Designing a Minibinder for an Asgard GNAT Family N-Acetyltransferase

How can a small protein cover an oily surface while also satisfying the polar groups around it? This site, on a GNAT family N-acetyltransferase from the Asgard group, sets helical leucines and methionines beside charged side chains and exposed strand backbone. Any polar group that a binder buries there gives up water and needs a replacement partner.

Target sequence: MYLPDFLKEPWMKRITIRPTQTEEIPAILEIILETYKPITALLGRTPGALDETESSLKQRMDNNELYTVLFDQEVIGTFTISYNQAHQLMEVRRVAICSEKQNRGIGSYIMLSAEHLVRLMGEKRLMIETYEDHQQLMDFYLHRGYKVFKKRVNRGNVILLMEKSLWRED

Starting binder sequence: MSEKHKRVQFFFALIQELGSKVENKKLSIKEVAEEFKEKAPKYFSPSTAKNAADNFYERLKDDDFASNKNLITFEFFEVLDKLI

Predicted starting complex, target first:
């Protein structure tokens, strides 16, 4: 496929991904909390994403790590790109899309964009973390070519650390 | 690392702006390729910027999907990925 099929959909014109602006932070926080709060019931424990605040998100924005996803002019999602010191890999975290817009390929577009951005930074690998018990999300990353390289335990939950090589050898 | 993030964010904003100008018919594909060639040396070598602009133009000059800024942005990324 020369272009991903989801980019051809007419509604994709309405999606914008860009660096976050300060006024967007309250909406981004709400989406993160909305997205991750139901995971508490799935896991029986509170995900770390629920510890984010406007101040912590402002800090991520000031470090040029925070991105906003818009549908027309409405904030509908977010993600971060940061360096994971413990594993010495670039990492995508805090991927969140409001519930009304999920399962439409926006998550794939977020990951495509993040992979391009990380390649432009000169990095050849990208990692994510996901919960072992969150099968749907794990399958999403597996289908995008991420592979588990490590497991860790956090607050009683097994977390899968997954990585993808970003080499372009076409 | 902070400098890489900042530079890449500014570049990302540039290609989003250029894609929007094509979608809104403010600039043609050729005009966007020329603007990219002028502005991209701030982020890449002049040779890389020229090659990316030329490849971008060749990929889209006859195209049916130039009306979608996200397709424009995707094409810039794909061309650059092969050059860097």
């Amino acid at each position: 496929m020369y272009l991903p099929d989801f980019l051809k959909e007419p509604w994709m014109k309405r999606i914008t991904i860009r660096p976050t602006q300060t006024e967007e932070i309250p909406a981004i926080l709400e989406i993160i909390l909305e997205t991750y709060k139901p995971i508490t019931a799935l896991l029986g424990r509170t995900p770390g994403a629920l510890d984010e605040t406007e101040s912590s998100l402002k800090q991520r924005m000031d470090n040029n790590e925070l991105y906003t996803v818009l549908f027309d002019q409405e904030v509908i999602g977010t993600f971060t790109i940061s360096y994971n010191q413990a594993h010495q890999l670039m990492e995508v975290r805090r991927v969140a899309i409001c519930s009304e817009k999920q399962n439409r390929g926006i998550g794939s577009y977020i990951m495509l964009s993040a992979e391009h951005l990380v390649r432009l930074m000169g990095e050849k690998r990208l990692m994510i973390e996901t919960y072992e018990d969150h099968q749907q999300l794990m399958d999403f990353y597996l289908h995008r070519g991420y592979k588990v390289f490590k497991k860790r335990v956090n607050r009683g939950n097994v977390i899968l650390l997954m990585e993808k090589s970003l080499w372009r050898e076409d | 690392m902070s400098e890489k993030h900042k530079r890449v964010q500014f570049f990302f904003a540039l290609i989003q702006e250029l894609g929007s100008k094509v979608e809104n018919k403010k600039l043609s594909i050729k005009e966007v390729a020329e603007e990219f060639k002028e502005k991209a040396p701030k982020y890449f070598s002049p040779s890389t910027a020229k090659n990316a602009a030329d490849n971008f133009y060749e990929r889209l000059k006859d195209d049916d999907f130039a009306s979608n800024k996200n397709l424009i942005t995707f094409e810039f990324f794909e061309v650059l990925d092969k050059l860097i």

The 84-residue binder meets the target mainly through helices 1 and 4. All structures and binding outcomes here come from computation, not experiment. Edits always refer to the binder, and each variant is built on, and compared with, the best design so far.

What does H5Q/E78H, in helices 1 and 4, do to binding?

Result: The pair is predicted to be neutral and is not kept. H5 lies against target N64, I81 and M121, whereas Q5 hydrogen-bonds to the I81 backbone and touches M90 and M121. H78 trades a salt bridge with target R168 for contact with Y2. These exchanges may be minor or may cancel.

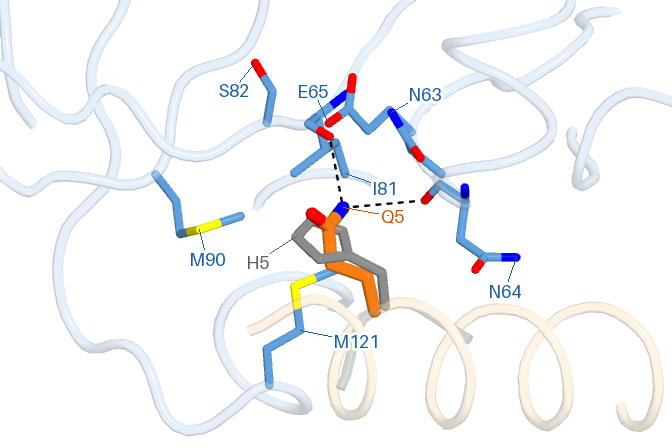
H5Q near target N64, I81, M90 and M121, with the old side chain gray, the new one orange and target residues blue. These views use one predicted model apiece and draw its polar contacts as dashes; the text goes by what most predictions agree on, which may be fewer bonds.

How does V8L/K69H, in the same two helices, fare?

Result: It is predicted to be strongly deleterious. The larger L8 retains target L117 and M121 but loses L120. H69 keeps hydrogen bonds to target T16 and the I15 backbone but drops the one to the K13 backbone. Leucine may fit poorly, or histidine may lack lysine's reach.

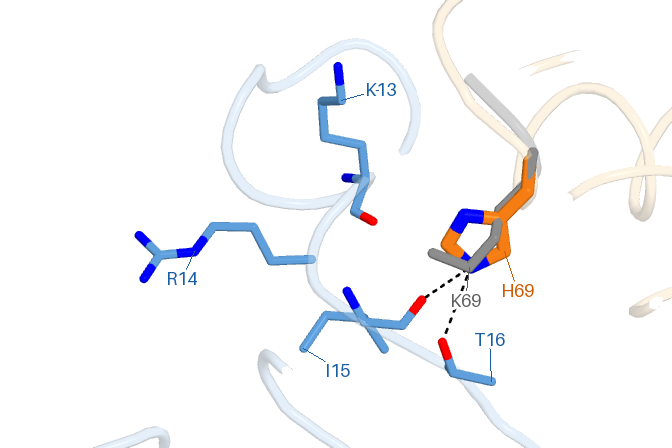
K69H beside target K13, I15 and T16.

What follows from the combination H5K/R59L/N68G/D81E?

Result: The variant is far inferior by the score. It cannot be placed reliably on the target, so its contacts are unknown. The edits put a charge near target I81 and M121, remove a loop side chain beside K13, and lengthen the acid facing R119. Binder R59, in helix 3, had no consistent contact. No single edit can be blamed.

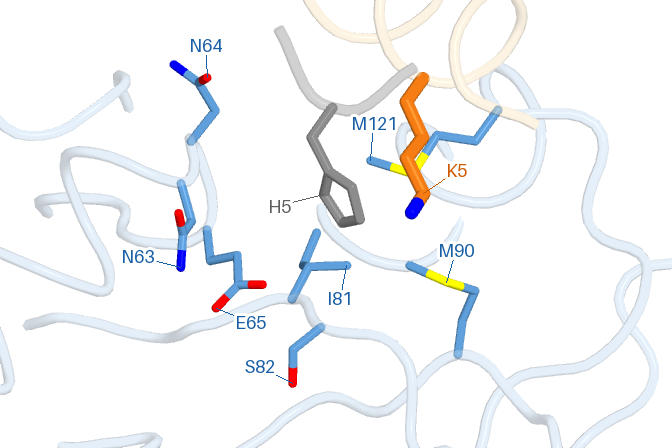
H5K, with the variant overlaid on the earlier design's pose, near target N64, I81 and M121.

What is the effect of K69R/I84V, in helix 4 and at the binder's C-terminus?

Result: These edits are predicted to be highly damaging. R69 still hydrogen-bonds to target T16 and the K13 backbone, but no longer to the I15 backbone. The shorter V84 loses target L120. Although both edits preserve chemical class, shape may matter at either position.

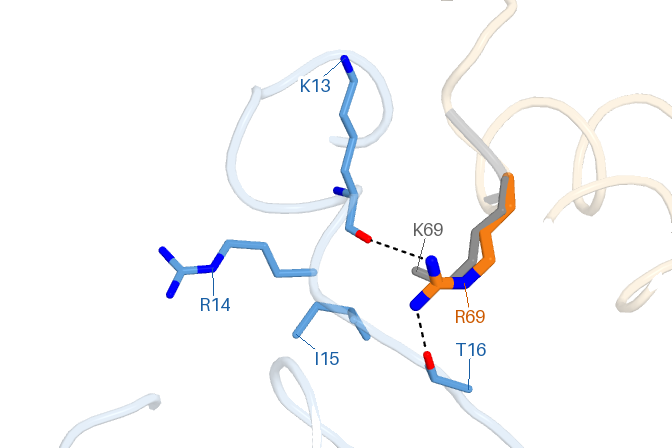
K69R next to target K13, I15 and T16.

How does S20E/T73I, in helices 1 and 4, compare?

Result: The pair is predicted to be beneficial and becomes the best design so far. Neither position has consistent target contact before or after. Elsewhere, binder H5 gains target M90, and binder F12 gains target P19. The edits might steady the helices, but the contacts do not establish a cause.

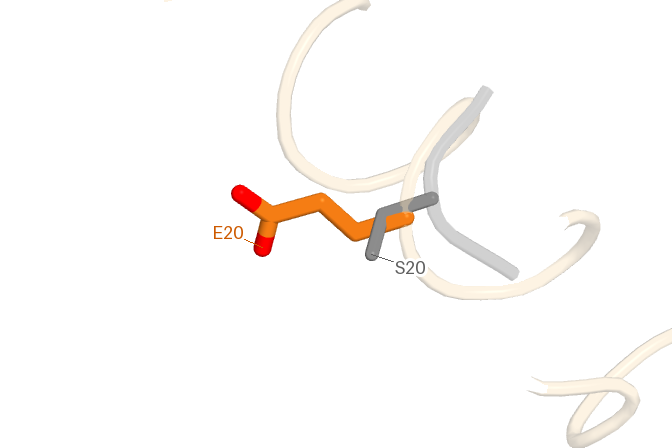
S20E, with no target residue close enough to be drawn.

What happens with H5L/E23Q/F77W/E78N, spread across those helices?

Result: The set is predicted to be tolerated, without a gain, and is left behind. L5 keeps target I81 and M121 but loses N64 and M90. Q23 adds a hydrogen bond to the target K13 backbone. W77 covers target H116, L117 and L120 as phenylalanine did, suggesting room for a larger ring. Position 78 only grazes the target with either residue.

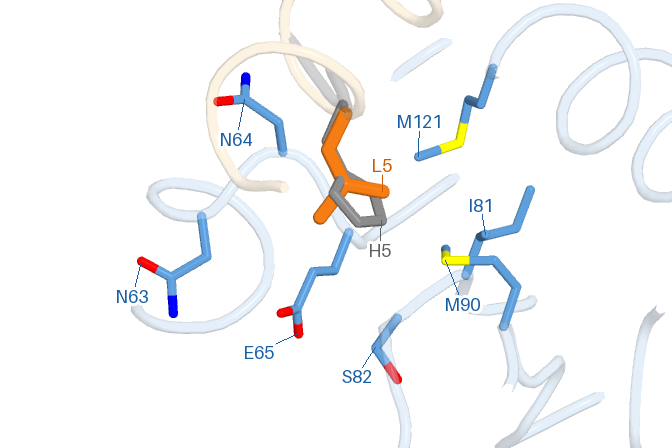
H5L near target N64, I81, M90 and M121.

What does F77D/D81E, a turn apart in helix 4, bring?

Result: It is predicted to be severely deleterious, and no dependable binding arrangement emerges. F77 had covered target H116, L117 and L120, while D81 paired with R119. Aspartate at 77 is the likelier cause, since it replaces an oily ring with a charge that is costly to bury.

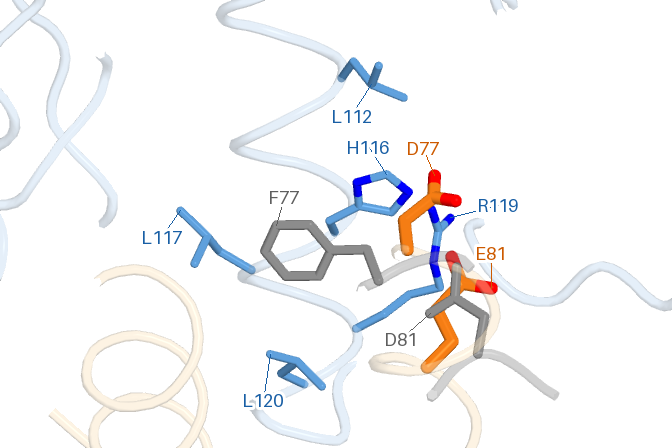
F77D/D81E, with the variant overlaid on the earlier design's pose, near target H116, L117, R119 and L120.

How does N70I/D81E, also in helix 4, perform?

Result: This variant is superior by the score, and both edits carry forward. N70 had hydrogen-bonded to target Y109 and the M12 and I15 backbone. I70 instead nestles among L3, L7, M12 and Y109, a hydrophobic cluster suited to isoleucine. Where D81 formed a salt bridge with target R119, the longer E81 hydrogen-bonds to H116 and lies along R119 and L120. Either edit could supply the gain, but D81E evidently need not disrupt the modelled interface.

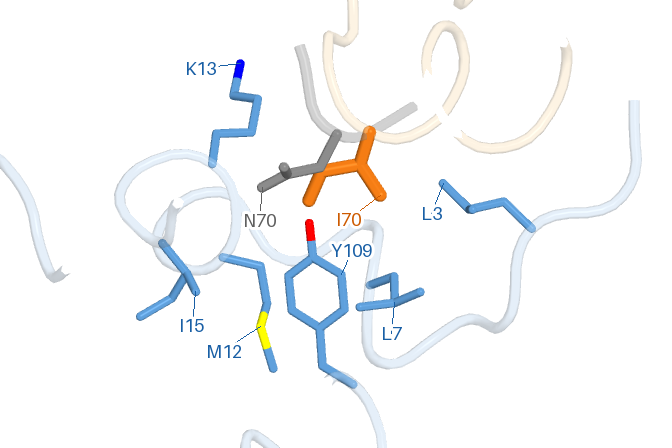
N70I among target L3, L7, M12 and Y109.

What comes of introducing methionines with H5M/F74M?

Result: The predicted effect is neutral, so neither edit is adopted here. M5 exchanges target I81 and M90 for E65, keeping N64 and M121. M74 retains target Y109, L112 and H116 but loses L3 and L7. A flexible hydrophobic chain apparently can stand in for the ring in this combination.

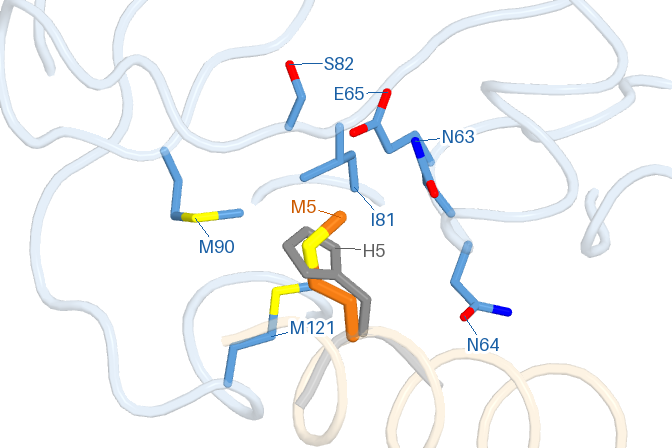
H5M beside target N64, E65 and M121.

What does E23R/E75D, in helices 1 and 4, do?

Result: A heavily damaging effect is predicted. E23 rested against target K13, while R23 only brushes K13 and R14. D75 still touches target M1, although neighboring binder F74 loses target L3. Repulsion between R23 and the target's basic residues is plausible, but the shortened acid may contribute.

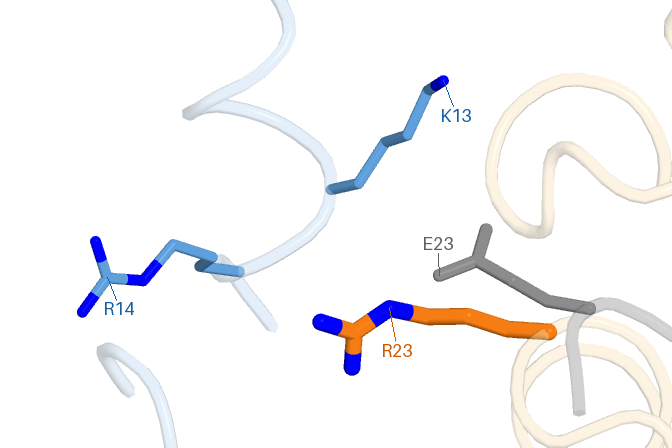
E23R near target K13 and R14.

Where does H5M/Q16N/S28T/P41Q leave the design?

Result: The set is predicted to be advantageous and becomes the best design so far. M5 again contacts target N64, E65 and M121. Q16 had only skimmed target T16 and I17, but the shorter N16 hydrogen-bonds to the I17 backbone. Positions 28, in a loop, and 41, in helix 2, have no consistent target contact with either residue. The new bond is an appealing explanation, though it is not tested alone.

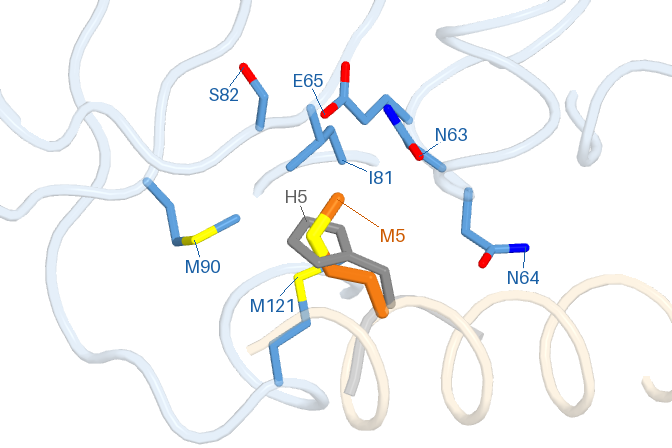
H5M near target N64, E65, I81 and M121.

What is the outcome of M5L/R59L/F74Y/L80F?

Result: By the score, it is greatly inferior. L5 retains only target M121, and L59 loses a faint contact with target M1. Y74 keeps phenylalanine's partners and adds target M1, while F80 still meets target L120. Burying tyrosine's hydroxyl could be costly, and binder K69 loses its bond to the target I15 backbone, but the cause remains unresolved.

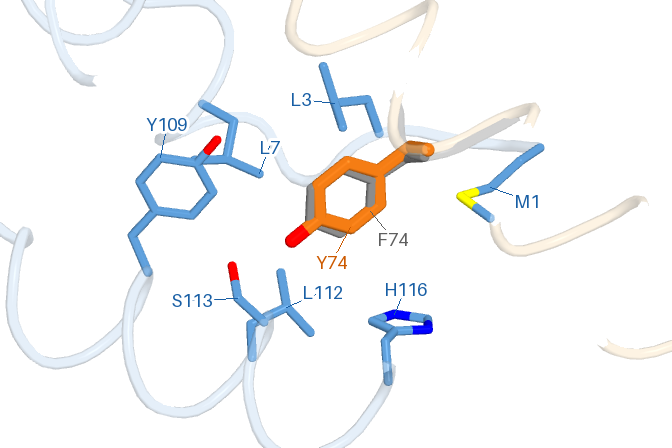
F74Y among target M1, L3, L7, Y109, L112 and H116.

How does F12L/I70G, in helices 1 and 4, turn out?

Result: The pair is predicted to be deleterious. L12 keeps target R18, P19, Y67 and L117 but loses I17. G70 gives up isoleucine's hydrophobic cluster, retaining just a trace of contact with target L7. Both edits probably leave space unfilled, and glycine may also loosen the helix.

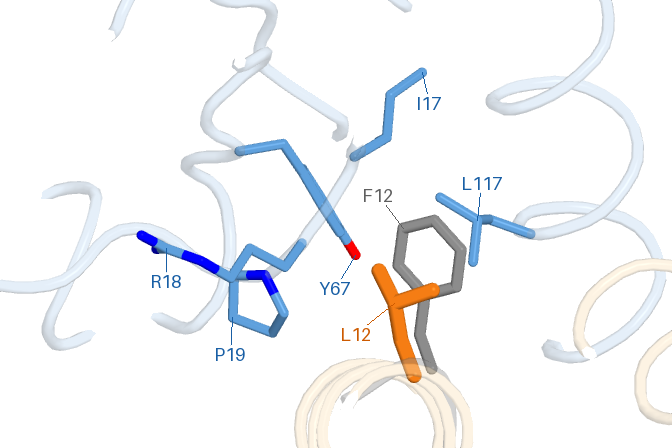
F12L beside target I17, R18, P19, Y67 and L117.

What follows from K69Y/E81D, near opposite ends of helix 4?

Result: The variant is inferior by the score. Y69 touches target T16 but loses all of lysine's hydrogen bonds. D81 keeps the salt bridges that E81 now makes with target R119 and R168, yet loses H116 and L120. Charge pairing alone seems insufficient to preserve the predicted binding, though either edit may be responsible.

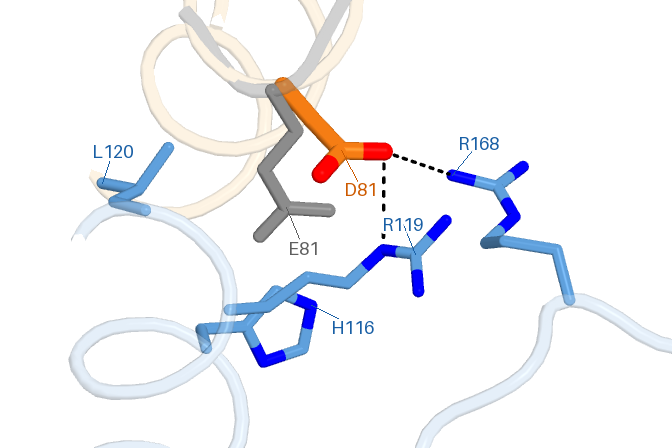
E81D near target H116, R119, L120 and R168.

What does I70V/E75Q, within helix 4, change?

Result: These edits are predicted to be tolerated, and the best design so far stands. V70 keeps target L3, L7 and Y109 while losing M12. Q75 has less contact with target M1 than glutamate did. Unlike glycine, valine seems to cover enough of the cluster.

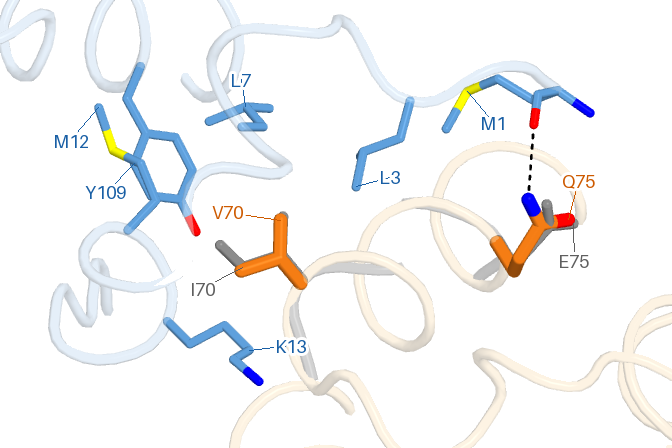
I70V/E75Q near target M1, L3, L7, M12 and Y109.

The best design overall carries H5M/Q16N/S20E/S28T/P41Q/N70I/T73I/D81E. It is far superior to the start by the score, and its interface is predicted with confidence.

Final binder sequence: MSEKMKRVQFFFALINELGEKVENKKLTIKEVAEEFKEKAQKYFSPSTAKNAADNFYERLKDDDFASNKILIIFEFFEVLEKLI

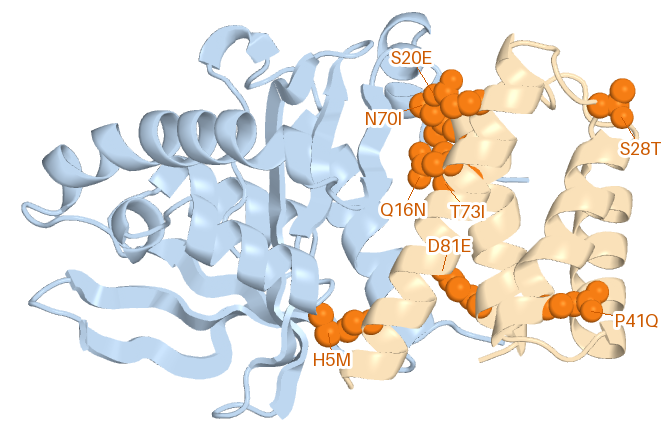
The final complex, with the target pale blue, the binder pale orange and side chains that differ from the start as orange spheres.

What does this target want from a binder? The predictions favor a hydrophobic core: binder V8 and F12 against target L117 and its neighbors, isoleucine or valine at 70 by target L3, L7 and Y109, phenylalanine or methionine at 74 by target L112 and H116, and a large aromatic at 77 over target L117 and L120. Binder L80 and I84 also cover target L120, while position 5 accepts several uncharged side chains.

Around that core, they favor precisely placed polar groups: binder K69 reaching the target K13 and I15 backbone, N16 reaching the target I17 backbone, and E81 reaching target H116, R119 and R168. Binder Q9, never varied, hydrogen-bonds to target N64 and L66. The predictions argue against replacing K69, putting a charge at 77, placing arginine at 23, or shrinking 12 and 70 together. Because every variant combines edits, each of these preferences remains an inference.